# Substitutions in a minibinder designed against translation initiation factor 5A

The starting design is a 63-residue minibinder that meets translation initiation factor 5A from Methanococcus vannielii with two helices and the long loop between them.

Target sequence: MAGTKPGDLGQVKVGQYVVIDGIACRVMDTAHSKPGKHGGAKVRMVAVGIFEPVKKEYVGPAGSRIDIPLIDKRKGQVLALMGDQVQIMDMESFETLEIPMPEDVEGIESGAEVEYFEAMDRYKITRVIGK

Starting binder: SEKERLERELRAAHARGDSATAERAWLEARPLMGRTGEPQPGFDVRDWPPSDVNDFLALLRAA

All structures and effects on binding described here are computed estimates, and none has been measured.

From the binder's helix 2, Trp26 lies against target Val14 and Asp29, and Arg30 forms a salt bridge with that aspartate. In the loop, Arg35 also pairs with target Asp29, while Trp48 covers target Val14, Gly15, Arg26 and Met28. From helix 3, Asp52 pairs with target Arg26, and Phe56 and Leu59 rest on target Met28. Each mutant is built on and compared with the baseline, the best design up to that point.

## R35E and L59A

The predicted effect of R35E with L59A on affinity is strongly detrimental, and the mutant cannot be placed reliably. Glutamate puts a negative charge where binder Arg35 pairs with target Asp29, and alanine removes most of the side chain that meets target Met28 and Lys55. Either could be responsible.

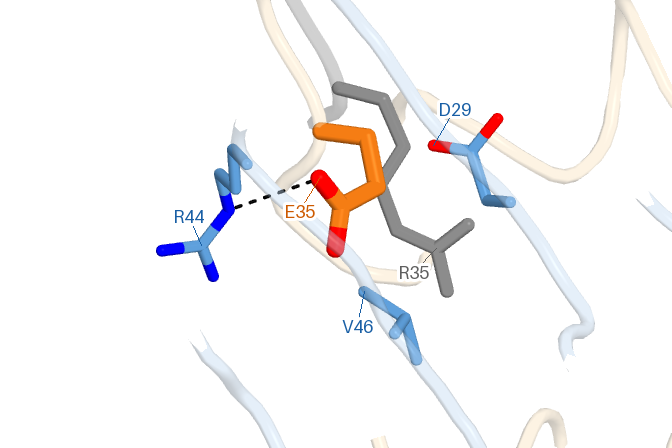
R35E near target Asp29, Arg44 and Val46, with the old side chain in gray, the new one in orange and target residues in blue. Here and below, any dashes link polar atoms that lie close in one sampled model; the text goes by what most predictions agree on, which may be fewer bonds.

## W48D

For W48D, the predicted result is a large loss of binding relative to the baseline. No dependable binding mode emerges. The binder's tryptophan spans target Val14, Gly15, Arg26 and Met28, and a small, charged aspartate presumably cannot replace that broad nonpolar cover.

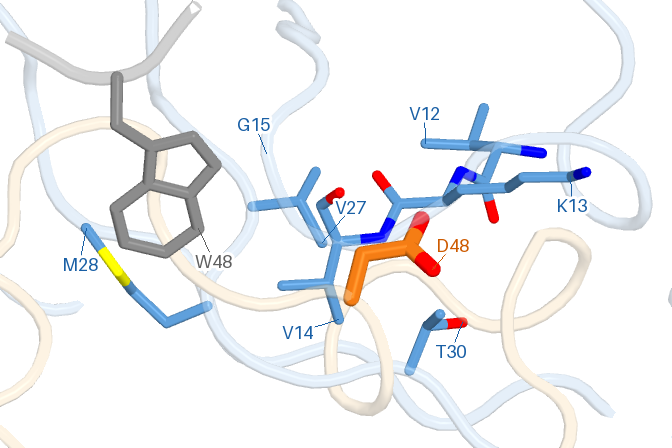
W48D laid onto the baseline pose, near target Val14, Gly15 and Met28.

## P41E

Consider P41E, which is predicted to hurt binding and leaves the docking uncertain. Binder Pro41 only grazes target Lys13, so lost contact explains little. A negative charge may be unwelcome at this point in the loop.

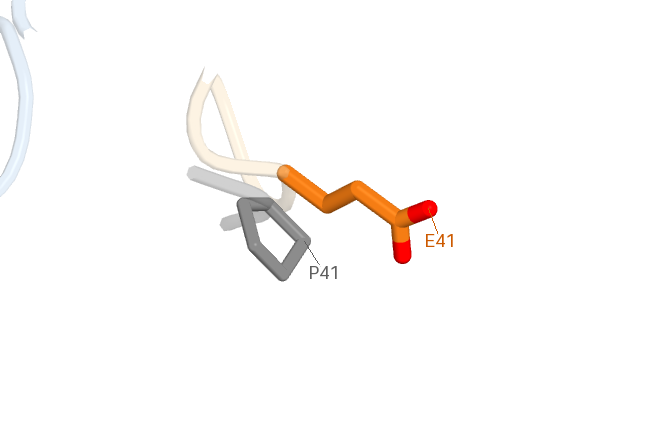
P41E, with no target residue close enough to be drawn.

## P41I and G42D

P41I with G42D gives a better predicted binder and becomes the baseline. Both original residues merely brush target Lys13. Now binder Ile41 lies against target Val14, while Asp42 contacts target Lys13 and hydrogen bonds to target Gln16 and, backbone to backbone, Val14. Binder Gln40 gains a backbone bond to target Val14 too, as the loop gives up its hydrogen bonds to target His32. A closer fit around that valine probably helps, though neither substitution can be credited separately.

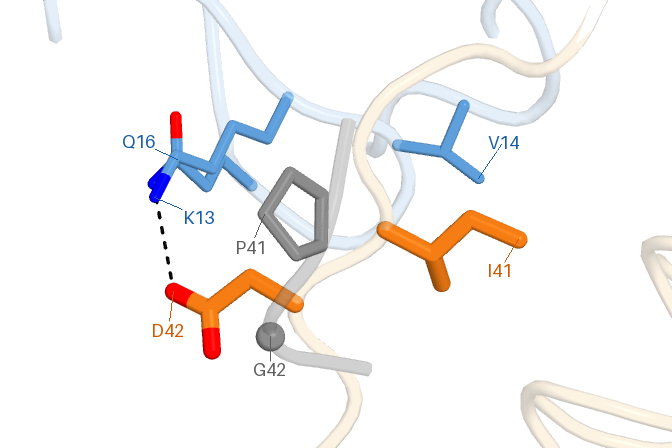
P41I and G42D beside target Lys13, Val14 and Gln16, with the old binder laid onto the new pose.

## D55N

With D55N, predicted engagement of the target strengthens, and the substitution is carried forward. In helix 3, the aspartate hardly reaches target Met28 and Val48, whereas asparagine settles against both. Binder Leu59 also gains contact with target Val46. The two side chains are similar in size, so shedding a charge beside a nonpolar patch is the likely benefit.

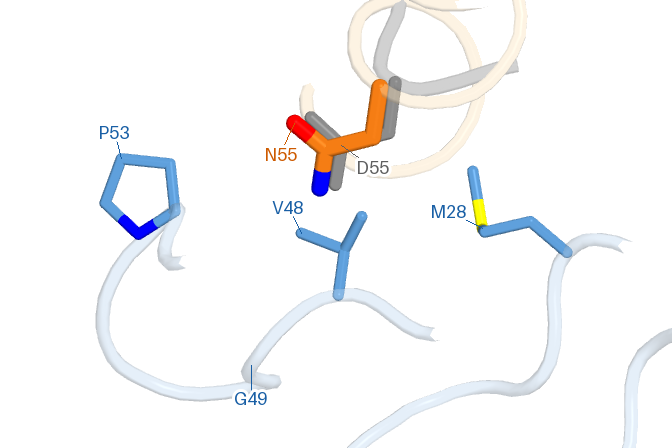
D55N near target Met28, Val48, Gly49 and Pro53.

## R35F and P50V

The expected effect of R35F with P50V on affinity is detrimental. Binder Phe35 lies against target Asp29 and Val46 but cannot form the arginine's salt bridge, a plausible cost. Val50, in helix 3, touches target Asp104 as the proline does. The baseline stands.

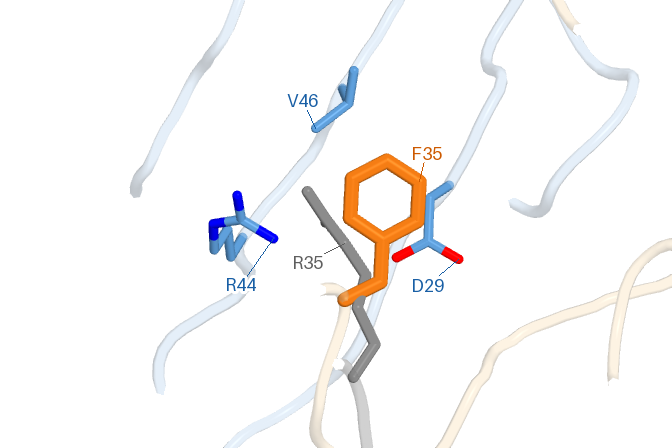
R35F near target Asp29, Arg44 and Val46.

## R35G

When R35G is examined, predicted binding falls far below the baseline. Glycine forfeits the salt bridge and scarcely reaches target Asp29. Binder Ser51 also loses a hydrogen bond to target Asp104, and Leu59 leaves target Val46. The missing side chain and a more flexible loop may both contribute.

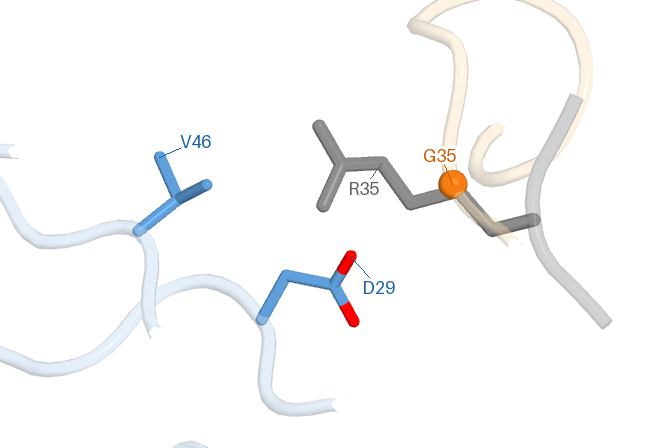
R35G near target Asp29 and Val46.

## W26R, F43H, D47W and P49K

Next come W26R, F43H, D47W and P49K, together predicted to hurt binding severely, with no trustworthy model of the complex. In the baseline, binder Trp26 hydrogen bonds to the backbone of target Met28, Phe43 covers target Val14 and Gly15, and Pro49 meets target Thr126. Binder Asp47 pairs with target Lys73, although it also lies near the like-charged Glu115. The loss cannot be assigned among so many changes.

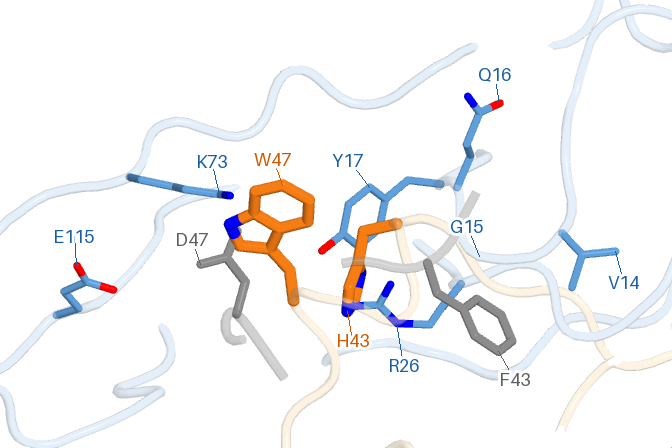
D47W and F43H laid onto the baseline pose, near target Val14, Gly15, Lys73 and Glu115.

## R35F

R35F alone gives a much worse predicted binder. The ring reaches target Met28, Asp29 and Val46, but the salt bridge is gone and the binder shifts. Binder Arg30 and Gln40 lose their hydrogen bonds to the backbone of target Thr30 and Val14, respectively. The drop is steeper than with R35F and P50V together, suggesting that Val50 partly offsets it.

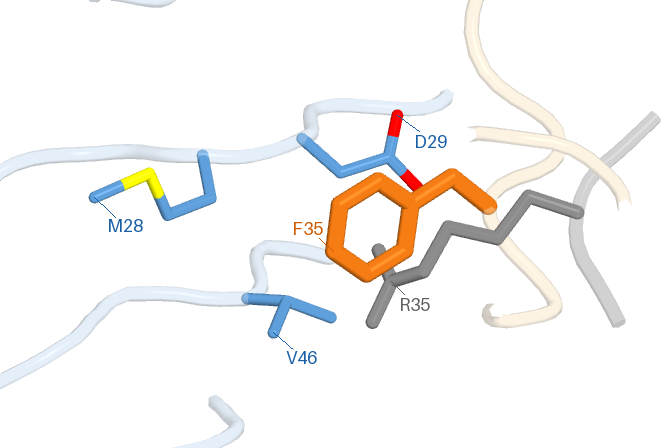
R35F near target Met28, Asp29 and Val46, with the old binder laid onto the new pose.

## Q40G and P50V

With Q40G and P50V, modelled engagement wanes sharply, and the binder's position becomes doubtful. In the baseline, binder Gln40 contacts target Lys13 and bonds to the backbone of Val14, while Pro50 meets target Asp104. Introducing glycine and removing proline both free the backbone, which may unsettle this arrangement.

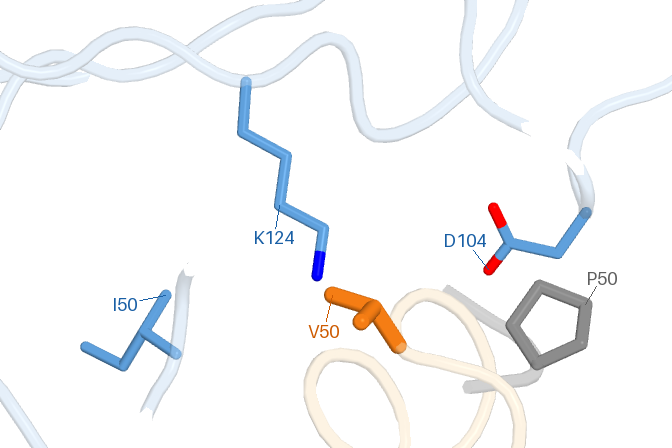
P50V laid onto the baseline pose, near target Ile50, Asp104 and Lys124.

## P39K, D42S, D52P and L59F

The predicted effect of P39K, D42S, D52P and L59F on affinity is strongly detrimental, and no credible placement is found. The substitutions disturb binder Pro39 on target Val14, Asp42 at target Lys13 and Gln16, and Leu59 on target Met28 and Val46. D52P also removes the salt bridge to target Arg26 and puts a proline in helix 3. Their shares of the loss are unresolved.

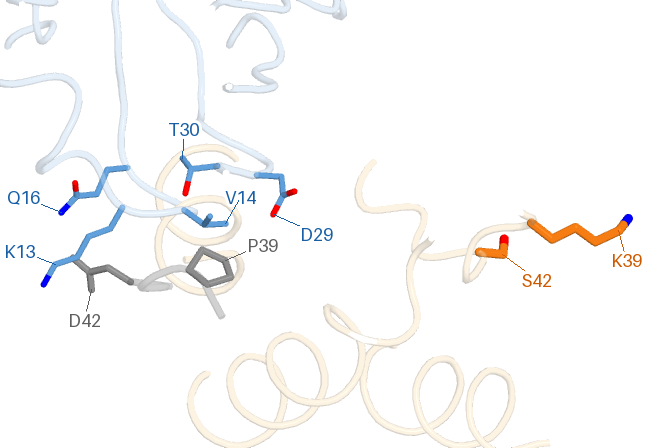
D42S and P39K laid onto the baseline pose, near target Lys13, Val14 and Gln16.

## W26F, R35F, Q40G and P50V

For W26F, R35F, Q40G and P50V combined, the predicted result is a gain in binding, and all four enter the baseline. The binder shifts, with Phe26 against target Val14 and Phe35 across target Met28, Asp29 and Val46. The hydrogen bond to the Met28 backbone passes from binder Trp26 to Arg30, and the backbone of binder Thr36 bonds to target Asp29.

Binder Val50 stays on target Asp104, Gly40 makes only glancing contact, and Ile41 and Asp42 lose their close fit to target Val14 and Lys13. Three of these substitutions appeared in losing mutants, so the gain seems to depend on the combination. W26F is the only newcomer, but it is not tested alone.

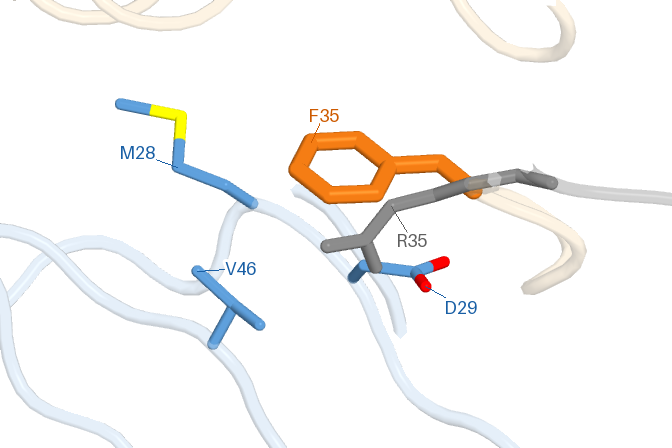
R35F near target Met28, Asp29 and Val46, with the old binder laid onto the new pose.

## F35P and F56M

Turning to F35P with F56M, the pair is predicted to hurt binding badly and yields no reliable complex. Both of these binder phenylalanines rest on target Met28. Proline offers less surface and constrains the loop, while methionine replaces a flat ring with a flexible chain. Either could weaken the cover over this patch.

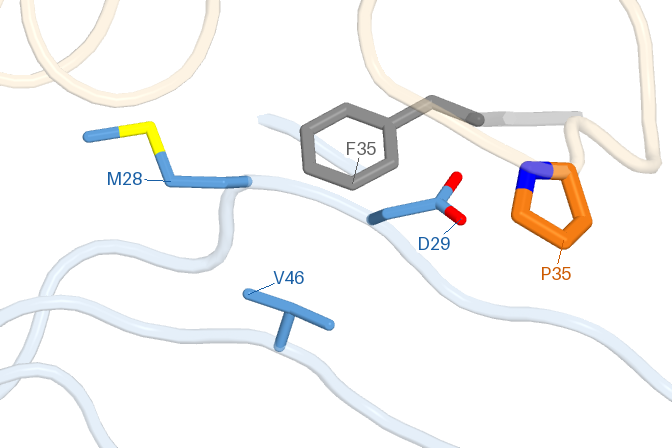
F35P laid onto the baseline pose, near target Met28, Asp29 and Val46.

## P39F

P39F gives a worse predicted binder. The proline just skims target Lys13 and Val14, whereas phenylalanine reaches target Gly10, Thr30, Ala31, His32 and Val43, and binder Glu38 gains hydrogen bonds nearby. The added contacts do not explain the loss. Proline may help by holding the loop's shape.

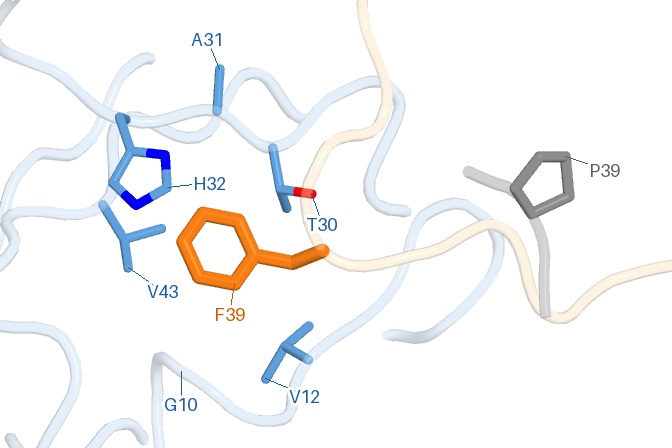
P39F near target Thr30, Ala31, His32 and Val43, with the old binder laid onto the new pose.

## F35R and V50P

With the reversions F35R and V50P, predicted engagement weakens. Binder Arg35 regains its salt bridge to target Asp29 but gives up the ring's contacts with target Met28 and Val46, while Pro50 still meets target Asp104. Binder Arg30 and Thr36 lose the hydrogen bonds gained in the shift. Alongside Phe26 and Gly40, the Phe35 and Val50 pair evidently fits better.

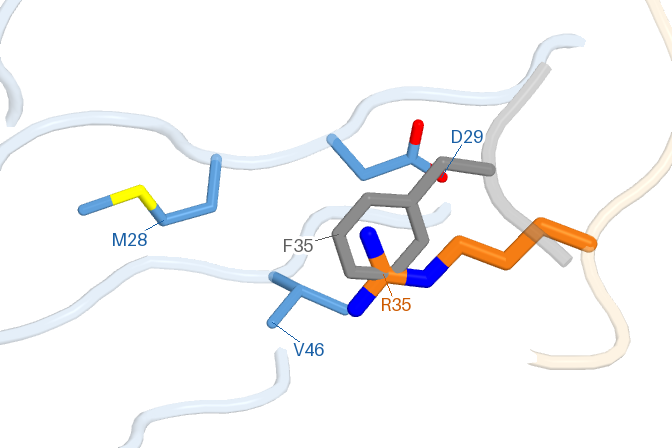
F35R near target Met28, Asp29 and Val46.

## F35W

The computed effect of F35W on affinity is detrimental. Tryptophan touches target Met28, Asp29 and Val46 just as phenylalanine does, so the contacts leave the result unexplained. The larger ring may fit less comfortably.

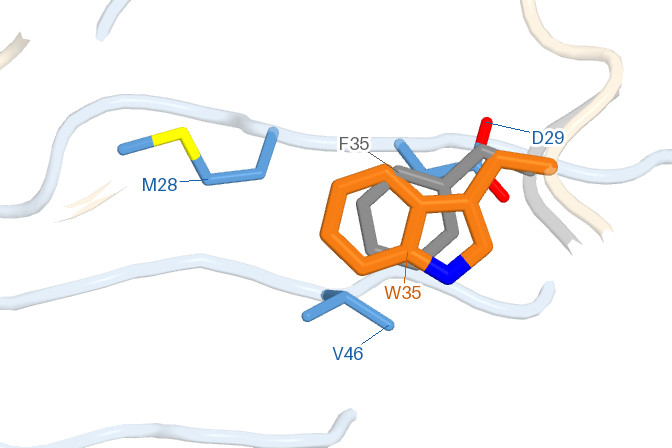
F35W near target Met28, Asp29 and Val46.

## S51Y

For S51Y, the predicted result is a large loss of binding. In helix 3, the serine hydrogen bonds to target Lys124, whereas tyrosine lies against target Lys124 and Thr126 without that bond. Binder Arg30 and Phe35 both lose their hold on target Met28, suggesting that the added bulk disturbs the wider interface.

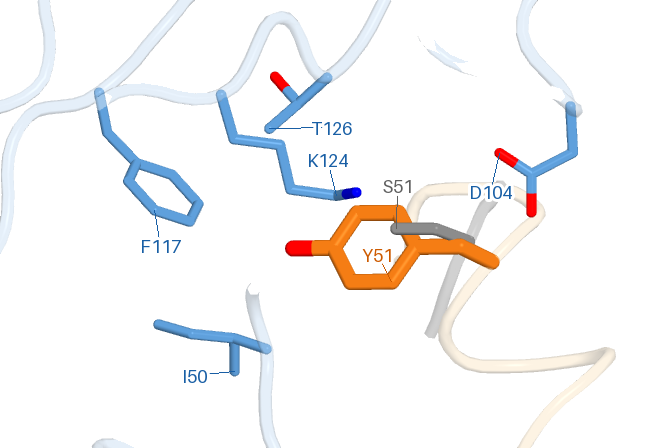
S51Y near target Asp104, Phe117, Lys124 and Thr126.

## Final design

The best design carries W26F, R35F, Q40G, P41I, G42D, P50V and D55N. It is predicted to bind far better than the starting design, and its interface is modelled with confidence.

Final binder: SEKERLERELRAAHARGDSATAERAFLEARPLMGFTGEPGIDFDVRDWPVSDVNNFLALLRAA

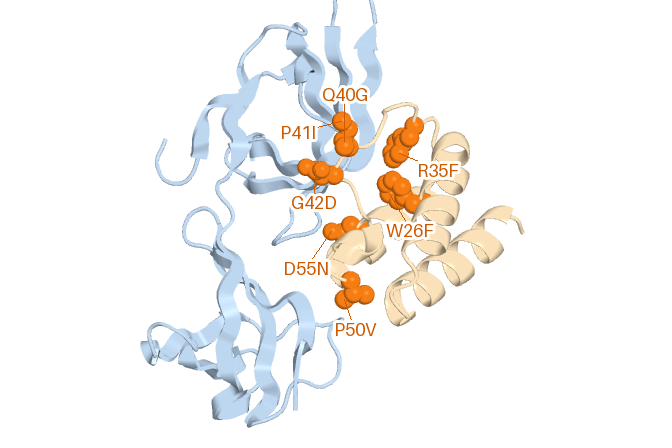
The final complex, with the target in pale blue, the binder in pale orange and side chains that differ from the start as orange spheres.

## What the predictions favor for this target

The predictions favor nonpolar cover over target Met28 and its neighbors Val14, Gly15, Val46 and Val48. Binder Trp48 is central, supported by Phe26, Phe35, Phe43, Phe56 and Leu59, although most of these are not tested singly. Beside target Val48, neutral asparagine at binder position 55 is preferred to aspartate.

Polar contacts surround this patch. Binder Arg30 pairs with target Asp29 and Asp52 with target Arg26, while Ser51 and Asn54 hydrogen bond to target Lys124 and Asp104. The binder's loop adds backbone bonds to target Val14, Asp29 and Thr30. Binder position 35 depends on its context, favoring arginine in the earlier pose and phenylalanine when Phe26, Gly40 and Val50 accompany it.

The predictions argue against aspartate at binder position 48, glutamate at 41, glycine or tryptophan at 35, and large rings at 39 and 51. Extra contact alone does not ensure better predicted binding, and a substitution that loses by itself can still belong to a favorable combination.